Researcher: The target is a ubiquitin-like domain-containing protein from Diptera.

Target sequence: MQITIKVLKGQDCTLNVLPSSTILDVKKQIESALKIQASNQKLLLLGRPLNNEATVASYPNIKNGTKLNLVVMKPALRDCIHRAFRKYYTEQQSELLTNHFIADFEKRTKELSLDDLERLADNITSA

Starting minibinder: SLAERERAFRSMSAADAKGFLEYFRDTLRARVKKAPSPKVEKLIEAIEEQIEALEEDPESEEVIASAASFIVDFLVQFAEIAEAANQ

Computed backbone of the complex, before any changes:
């Protein structure tokens, strides 16, 4: 069946999906077409979020020509960092490294003065 | 120690690099809102240029590499300044 993915402030896309496709499978097709990670996608039908593990068939309001709204969520910083570490470390190690990075970064951000931030800005923009 | 994790940060996807840059931008915007600073606003503009490049060409290896290098440089400078402040 053919469905339309409506993107706020973006181009709509049209997908061909099977009734047996999961919502996660649909999000993976969107990822290939629009280059938006499936984990950052929230698909809505009539304002209701669709469950990744559910099939298209489990939603009787999804028919040929149905329009789904896509909300693109910002990736949380934690998820970005965890994913980067996961390339080189185990799940448990990546979780520890990510937690330590976030805690340290947030603590130091609160401790920096405006003069420190201006020094950071000078170093980045003049280099 | 942030420099030691450099390999992981240089391998980020365009979407992850953009999310990281958006976090930096938003953090700096909050600080500038309390105490305006032309120097910090210039850094915010540099971050926004990297974000725009990623949005316009998210499959360009050169654009992704530029963003990753910016992020690594930011984190290295941030850590060095934070260490000096906490002596």
């Amino acid at each position: 069946m053919q469905i339309t993915i409506k993107v706020l402030k973006g181009q709509d896309c049209t997908l061909n999906v099977l009734p047996s496709s999961t919502i996660l499978d649909v999000k993976k097709q969107i990822e290939s077409a629009l280059k938006i990670q499936a984990s950052n996608q929230k698909l809505l039908l009539l304002g209701r979020p669709l469950n990744n593990e559910a099939t298209v068939a489990s939603y009787p309001n999804i028919k040929n020509g149905t329009k789904l709204n896509l909300v693109v969520m910002k990736p949380a910083l934690r998820d970005c960092i965890h994913r980067a570490f996961r390339k080189y470390y185990t799940e448990q190690q990546s979780e520890l490294l990510t937690n330590h990075f976030i805690a340290d970064f947030e603590k130091r951000t609160k401790e920096l003065s405006l003069d420190d931030l201006e020094r950071l800005a000078d170093n980045i923009t003049s280099a | 120690s942030l420099a030691e994790r450099e390999r992981a940060f240089r391998s980020m996807s365009a979407a992850d690099a953009k999310g990281f840059l958006e976090y930096f931008r938003d953090t700096l915007r909050a600080r500038v809102k309390k105490a305006p600073s032309p120097k910090v606003e210039k850094l915010i503009e540099a971050i926004e240029e990297q974000i725009e490049a990623l949005e316009e060409d998210p499959e360009s290896e050169e654009v992704i590499a530029s963003a990753a290098s910016f992020i690594v440089d930011f984190l290295v400078q941030f850590a060095e300044i934070a260490e000096a402040a906490n002596q």

Modeller: All structures and binding outcomes here are computed predictions, not measurements.

Researcher: The first step is F20L in binder helix 2, where Phe20 rests against target Leu77, Ile81 and Phe101. Is the variant worth pursuing for binding?

Modeller: Yes, it is predicted to bind better and becomes the current lead. Leu20 only grazes target Leu77, but binder Phe9, Met12 and Thr27 gain contacts with target Phe85, Cys80 and Thr109, respectively. The smaller side chain may let the surrounding surfaces settle together.

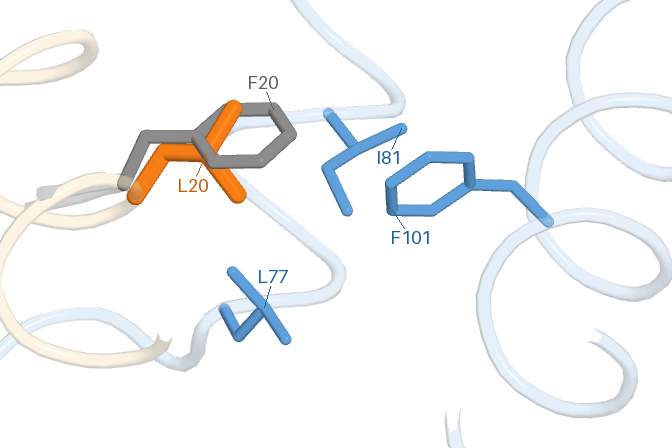
F20L beside target Leu77, Ile81 and Phe101, with the old side chain gray, the new one orange and target residues blue. In every panel, a dashed line is a polar contact in that particular model; a bond that most other predictions lack is treated as absent in the text.

Researcher: In binder helix 4, Phe74 touches target Phe105 and Leu120. Would F74V be expected to raise or lower binding relative to the current lead?

Modeller: Lower it, most likely. Val74 meets target Ile124 instead, and binder Leu43 also loses target Leu120. Valine seems too short to fill this hydrophobic patch.

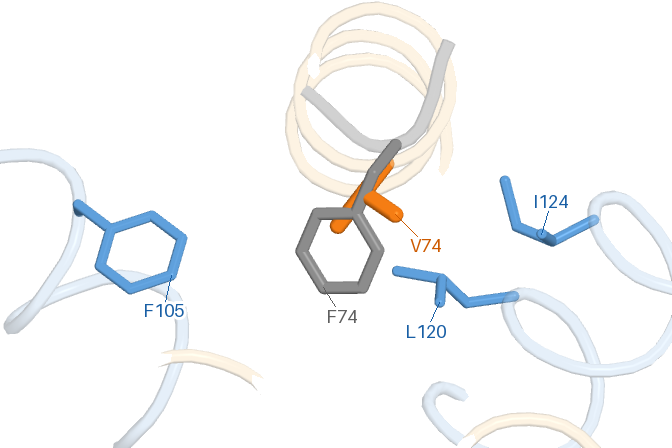
F74V with target Phe105, Leu120 and Ile124.

Researcher: Arg7, in binder helix 1, lies against target Tyr88. Is the binder worse after R7A?

Modeller: Yes, it is predicted to bind worse. Ala7 still touches that tyrosine, but binder Ser11 no longer does. Arginine's long side chain probably covers the ring better than a methyl group can.

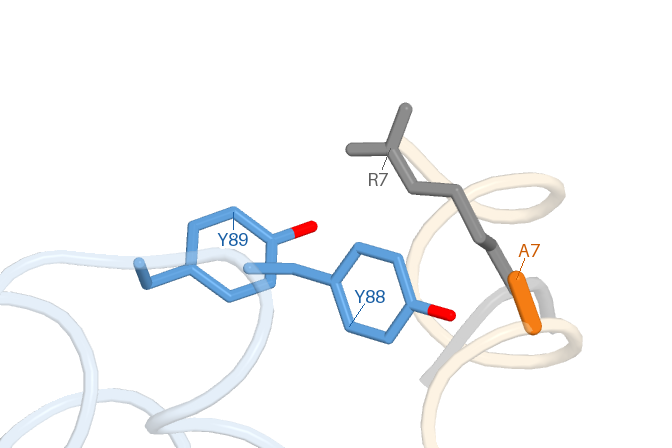
R7A with target Tyr88 and Tyr89.

Researcher: Next door, binder Ala8 nestles among target Ala84, Phe85 and Tyr88. Does A8M enhance affinity?

Modeller: No, predicted affinity is greatly diminished. Met8 loses the tyrosine, and binder Phe9 loses target Phe85 and Phe101. A long side chain in this tight space likely pushes helix 1 out of position.

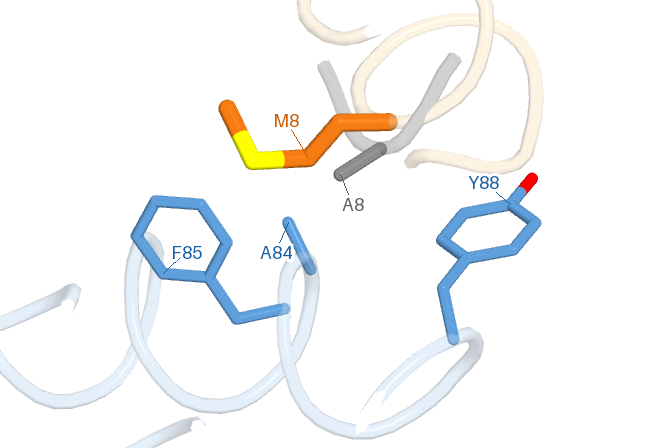
A8M with target Ala84, Phe85 and Tyr88.

Researcher: D16W and R31V come together in binder helix 2. Asp16 touches target Cys80 and forms a salt bridge with target Arg83. Binder Arg31 hydrogen-bonds to the target backbone at Thr109 and Leu112 and touches target Leu117. What does the pair do to the interaction?

Modeller: It loosens the modelled interaction sharply. No reliable bound arrangement emerges, so contacts cannot explain the result, and neither edit can be blamed alone.

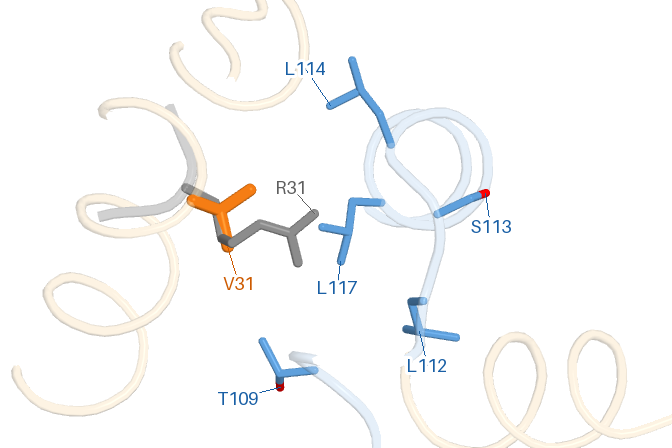
R31V with target Thr109, Leu112, Ser113, Leu114 and Leu117.

Researcher: D16Q alone removes that aspartate's charge beside target Cys80 and Arg83. How is the favorability of binding affected?

Modeller: It goes far down in the prediction. Gln16 keeps the cysteine contact but loses the salt bridge, suggesting that a negative charge facing target Arg83 matters.

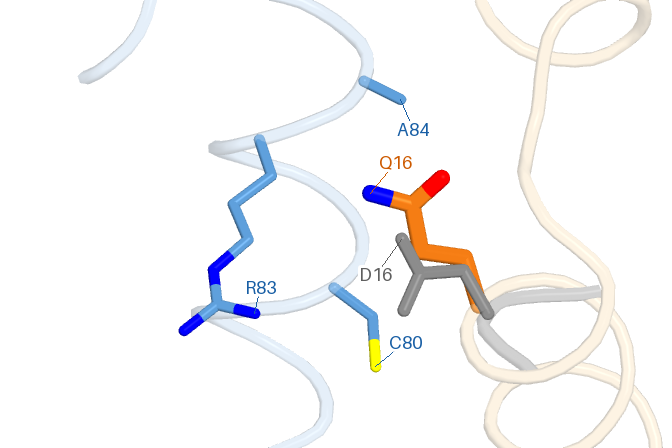
D16Q with target Cys80, Arg83 and Ala84.

Researcher: Arg5, in binder helix 1, leans on target Phe85. Is R5K worth pursuing?

Modeller: Not for binding, which is predicted to be about unchanged. Lys5 keeps the contact, so one long, positive side chain apparently substitutes for another. The current lead still carries only F20L.

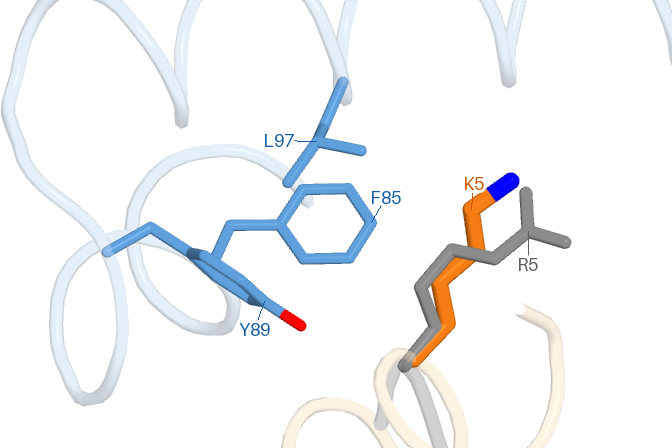
R5K with target Phe85, Tyr89 and Leu97.

Researcher: Met12, in the loop after binder helix 1, touches target Cys80. Would M12V be expected to raise or lower binding?

Modeller: Lower it, most likely. Val12 only brushes target Ala84 and Lys87, and binder Ala8 loses target Tyr88. A short, branched side chain may lack the reach or flexibility this loop needs.

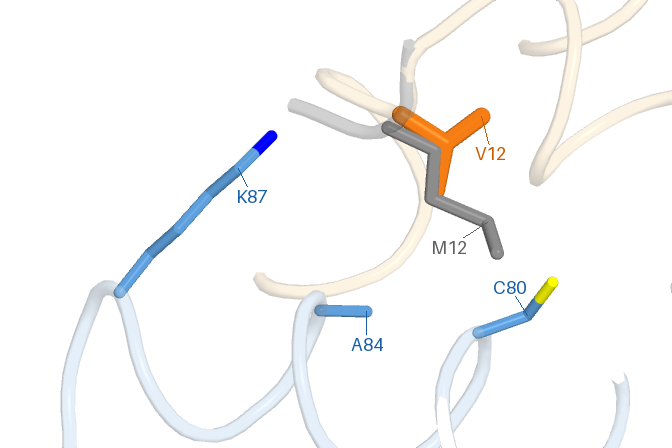
M12V with target Cys80, Ala84 and Lys87.

Researcher: Gly19, in binder helix 2, has no consistent target contact. Is the binder worse after G19P?

Modeller: No, it is predicted to bind better, and G19P joins the current lead. Pro19 meets target Cys80, while binder Leu20 and Thr27 gain target Phe101 and Phe105, respectively. Proline often disrupts helices, but early in this one it may add a nonpolar contact and restrain the backbone usefully.

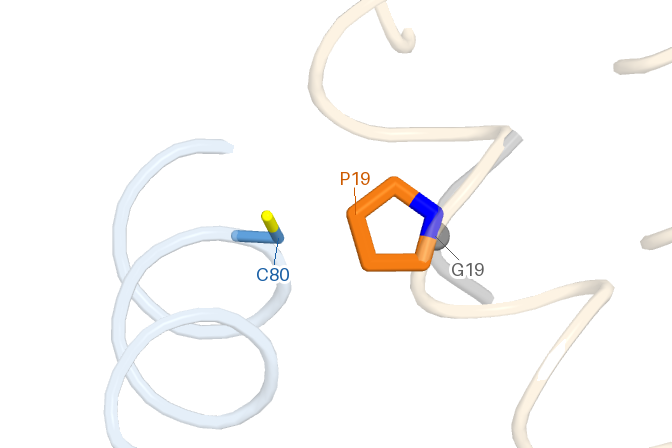
G19P with target Cys80.

Researcher: This step pairs A8P with K18E. Binder Ala8 contacts target Ala84, Phe85 and Tyr88, while Lys18, in binder helix 2, has no regular target partner. Is affinity enhanced?

Modeller: Yes, predicted affinity is enhanced, and both edits are carried forward. Pro8 keeps alanine's contacts and adds a backbone hydrogen bond to target Lys87. Binder Glu18 and Glu22 form salt bridges with target Lys74. Compact proline may fit where methionine does not, and the charge reversal plausibly suits the lysine, but their contributions cannot be separated.

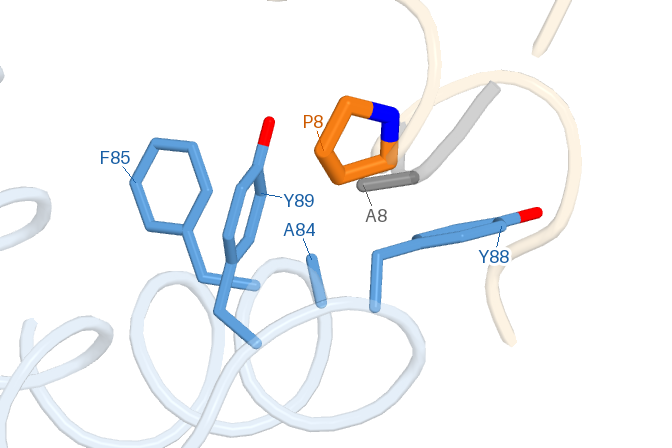
A8P, with the old binder laid onto the new pose, beside target Ala84, Phe85, Tyr88 and Tyr89.

Researcher: Now take R31Q with D73A. Binder Arg31 bonds to the target backbone at Thr109 and Leu112, and Asp73, in binder helix 4, skims target Ile124. What happens to the interaction?

Modeller: Nothing notable; the modelled interaction holds, and neither edit is kept. Gln31 loses those hydrogen bonds but still touches target Thr109 and Leu117, while Ala73 remains peripheral. The bonds look dispensable, unless D73A offsets their loss.

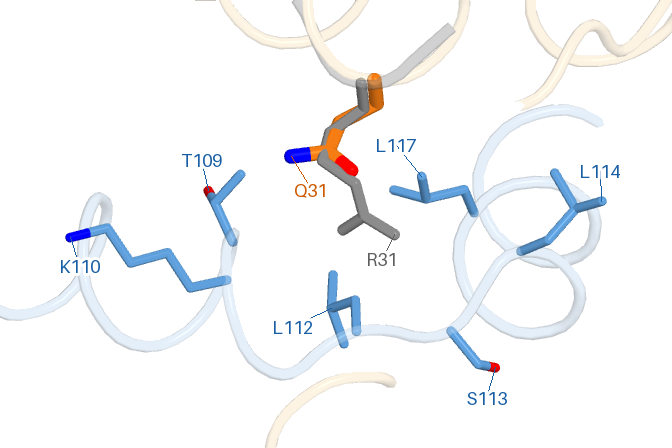
R31Q with target Thr109, Lys110, Leu112, Ser113, Leu114 and Leu117.

Researcher: R31K changes the same arginine, alongside F74M. Binder Phe74 now spans target Phe105, Leu120 and Ile124. How does the favorability of binding respond?

Modeller: It is computed to fall steeply. Lys31 keeps the backbone bond to target Thr109 but not Leu112, and Met74 retains only target Ile124. The resemblance to F74V points toward the missing aromatic ring, though this pair does not isolate it.

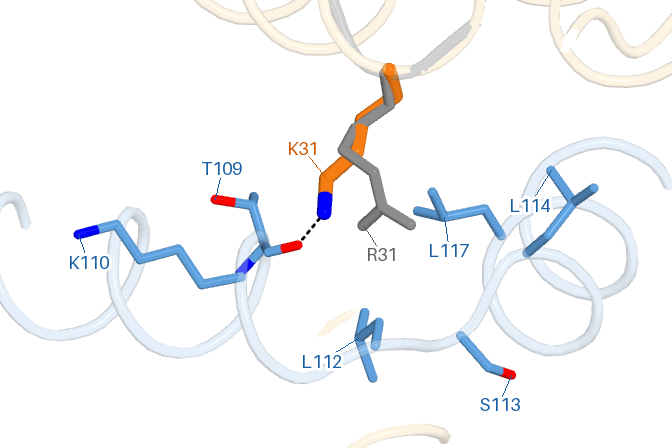
R31K with target Thr109, Lys110, Leu112, Ser113, Leu114 and Leu117.

Researcher: Binder Asp73 only just reaches target Ile124. Is D73P worth pursuing?

Modeller: No, it is predicted to bind far worse. Pro73 makes no lasting target contact, and distant binder Pro8 and Ser11 lose hydrogen bonds to target Lys87. Since alanine is tolerated here alongside R31Q, proline probably distorts helix 4.

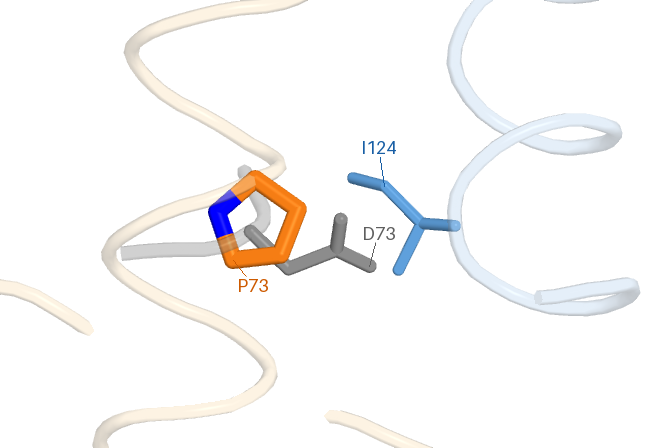
D73P with target Ile124.

Researcher: Leu43, in binder helix 3, sits against target Leu120, Ala121, Ile124 and Thr125. Should L43W raise or lower predicted binding?

Modeller: Lower it, most likely. Trp43 loses the threonine, and binder Phe74 loses target Leu120. The bulky ring may crowd neighboring side chains.

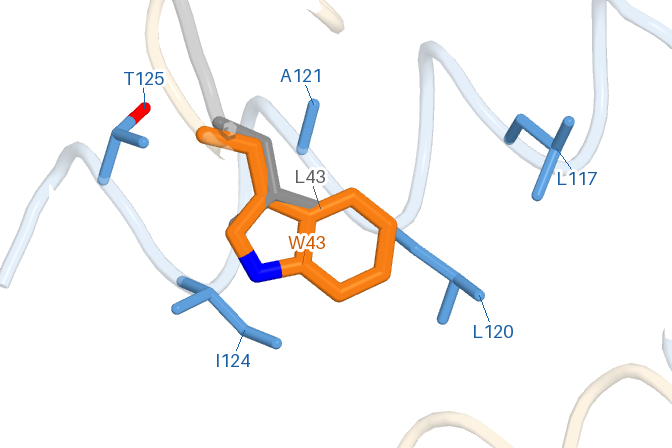
L43W with target Leu117, Leu120, Ala121, Ile124 and Thr125.

Researcher: Phe24, in binder helix 2, touches target Phe105, while Glu59, in a binder loop, has no stable target contact. Is the binder worse after F24Y with E59L?

Modeller: Yes, predicted binding is worse. Tyr24 keeps its partner, and Leu59 reaches target Leu34 and Lys35. Burying a hydroxyl or losing a surface charge could be costly, but the contacts do not settle the cause.

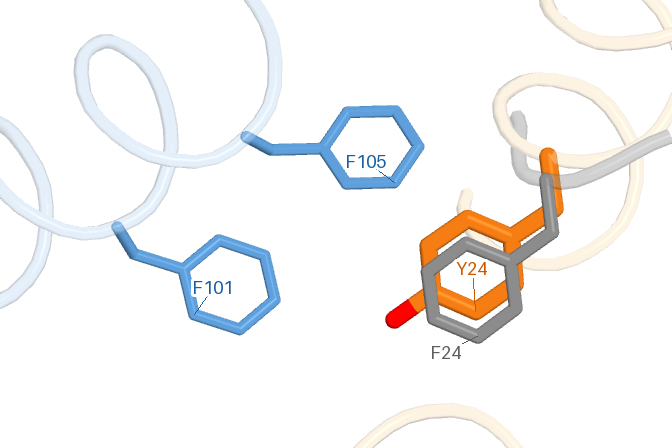
F24Y with target Phe101 and Phe105.

Researcher: Phe78, in binder helix 4, is surrounded by target Phe105, Arg108, Thr109, Leu112 and Leu120. Does F78H enhance affinity?

Modeller: No, predicted affinity is comparable, so Phe78 stays. His78 loses target Leu112 but hydrogen-bonds to target Thr109, and binder Glu83 gains a salt bridge with target Arg108. Polar gains may balance the lost hydrophobic contact.

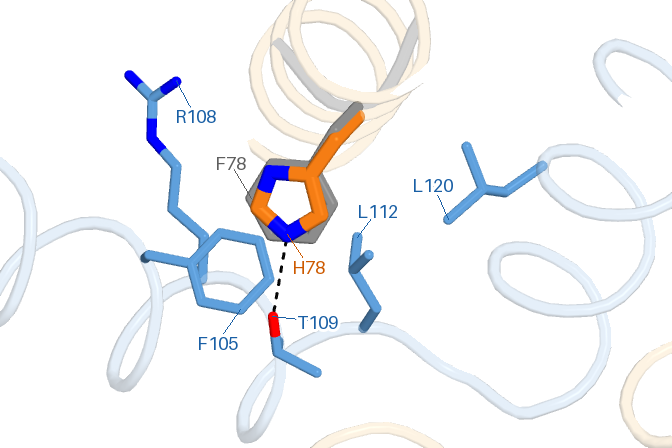
F78H with target Phe105, Arg108, Thr109, Leu112 and Leu120.

Researcher: In the current lead, binder Arg5 forms a salt bridge with target Asp104. What does R5K do in this setting?

Modeller: Nothing notable; the predicted interaction holds, and the edit is not kept. Lys5 rests against target Leu97 instead, suggesting that the bridge is replaceable.

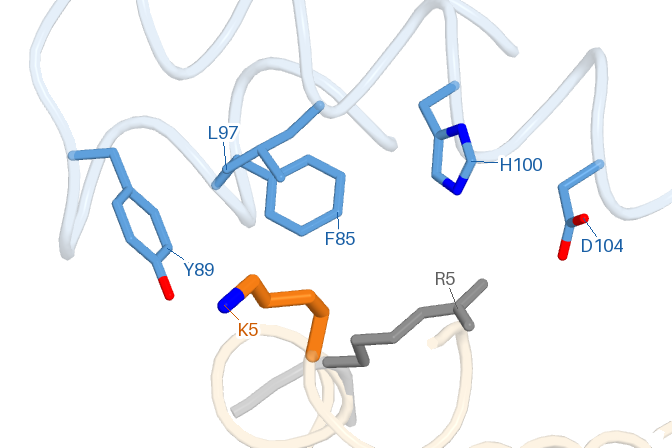
R5K with target Phe85, Tyr89, Leu97, His100 and Asp104.

Researcher: R5N makes that same partner of target Asp104 short and neutral. How is the favorability of binding affected?

Modeller: It is essentially unaffected in the prediction. Asn5 hydrogen-bonds to target Tyr89, so this position seems to need neither length nor charge.

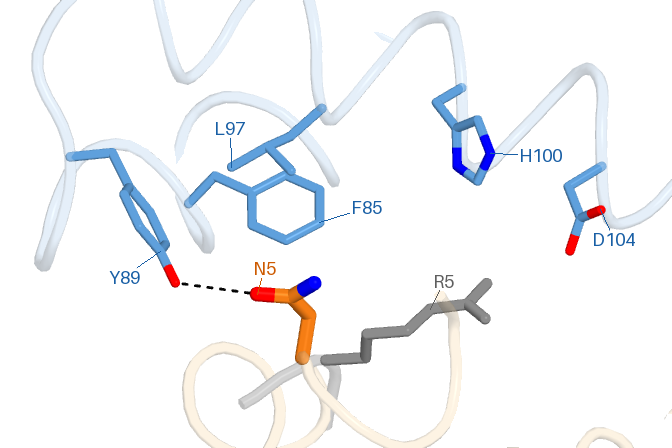
R5N with target Phe85, Tyr89, Leu97, His100 and Asp104.

Researcher: Which design ranks best overall?

Modeller: The one carrying A8P, K18E, G19P and F20L, which is predicted to bind far better than the start, with a confidently modelled interface.

Its sequence: SLAERERPFRSMSAADAEPLLEYFRDTLRARVKKAPSPKVEKLIEAIEEQIEALEEDPESEEVIASAASFIVDFLVQFAEIAEAANQ

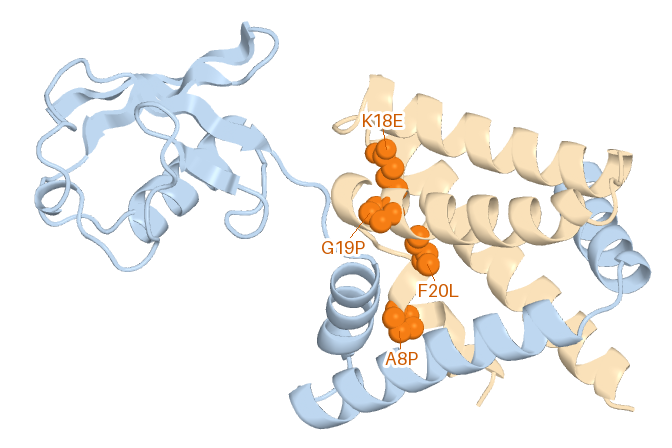
The final complex, with the target pale blue, the binder pale orange and side chains that differ from the start as orange spheres.

Researcher: What does this target want from a binder?

Modeller: The predictions favor nonpolar side chains of well-matched size along the target's helices. Binder Phe9 and Leu20 cover target Ile81 and Phe101, and binder Pro19 meets target Cys80. Binder Leu43 and an aromatic Phe74 cover target Leu120 and Ile124. Near target Tyr88, they favor the binder's long Arg7 and a compact residue at position 8, with methionine over valine at 12.

They also favor acidic groups facing the target's positive charges, most clearly binder Asp16 opposite target Arg83, and possibly binder Glu18 and Glu22 opposite target Lys74. Binder position 5 is permissive, 78 accepts histidine, and 31 accepts glutamine, at least alongside D73A.

On the binder, the predictions argue against extra bulk at 8 or 43, shorter side chains at 7, 12 or 74, a neutral residue at 16, and proline within helix 4 at 73.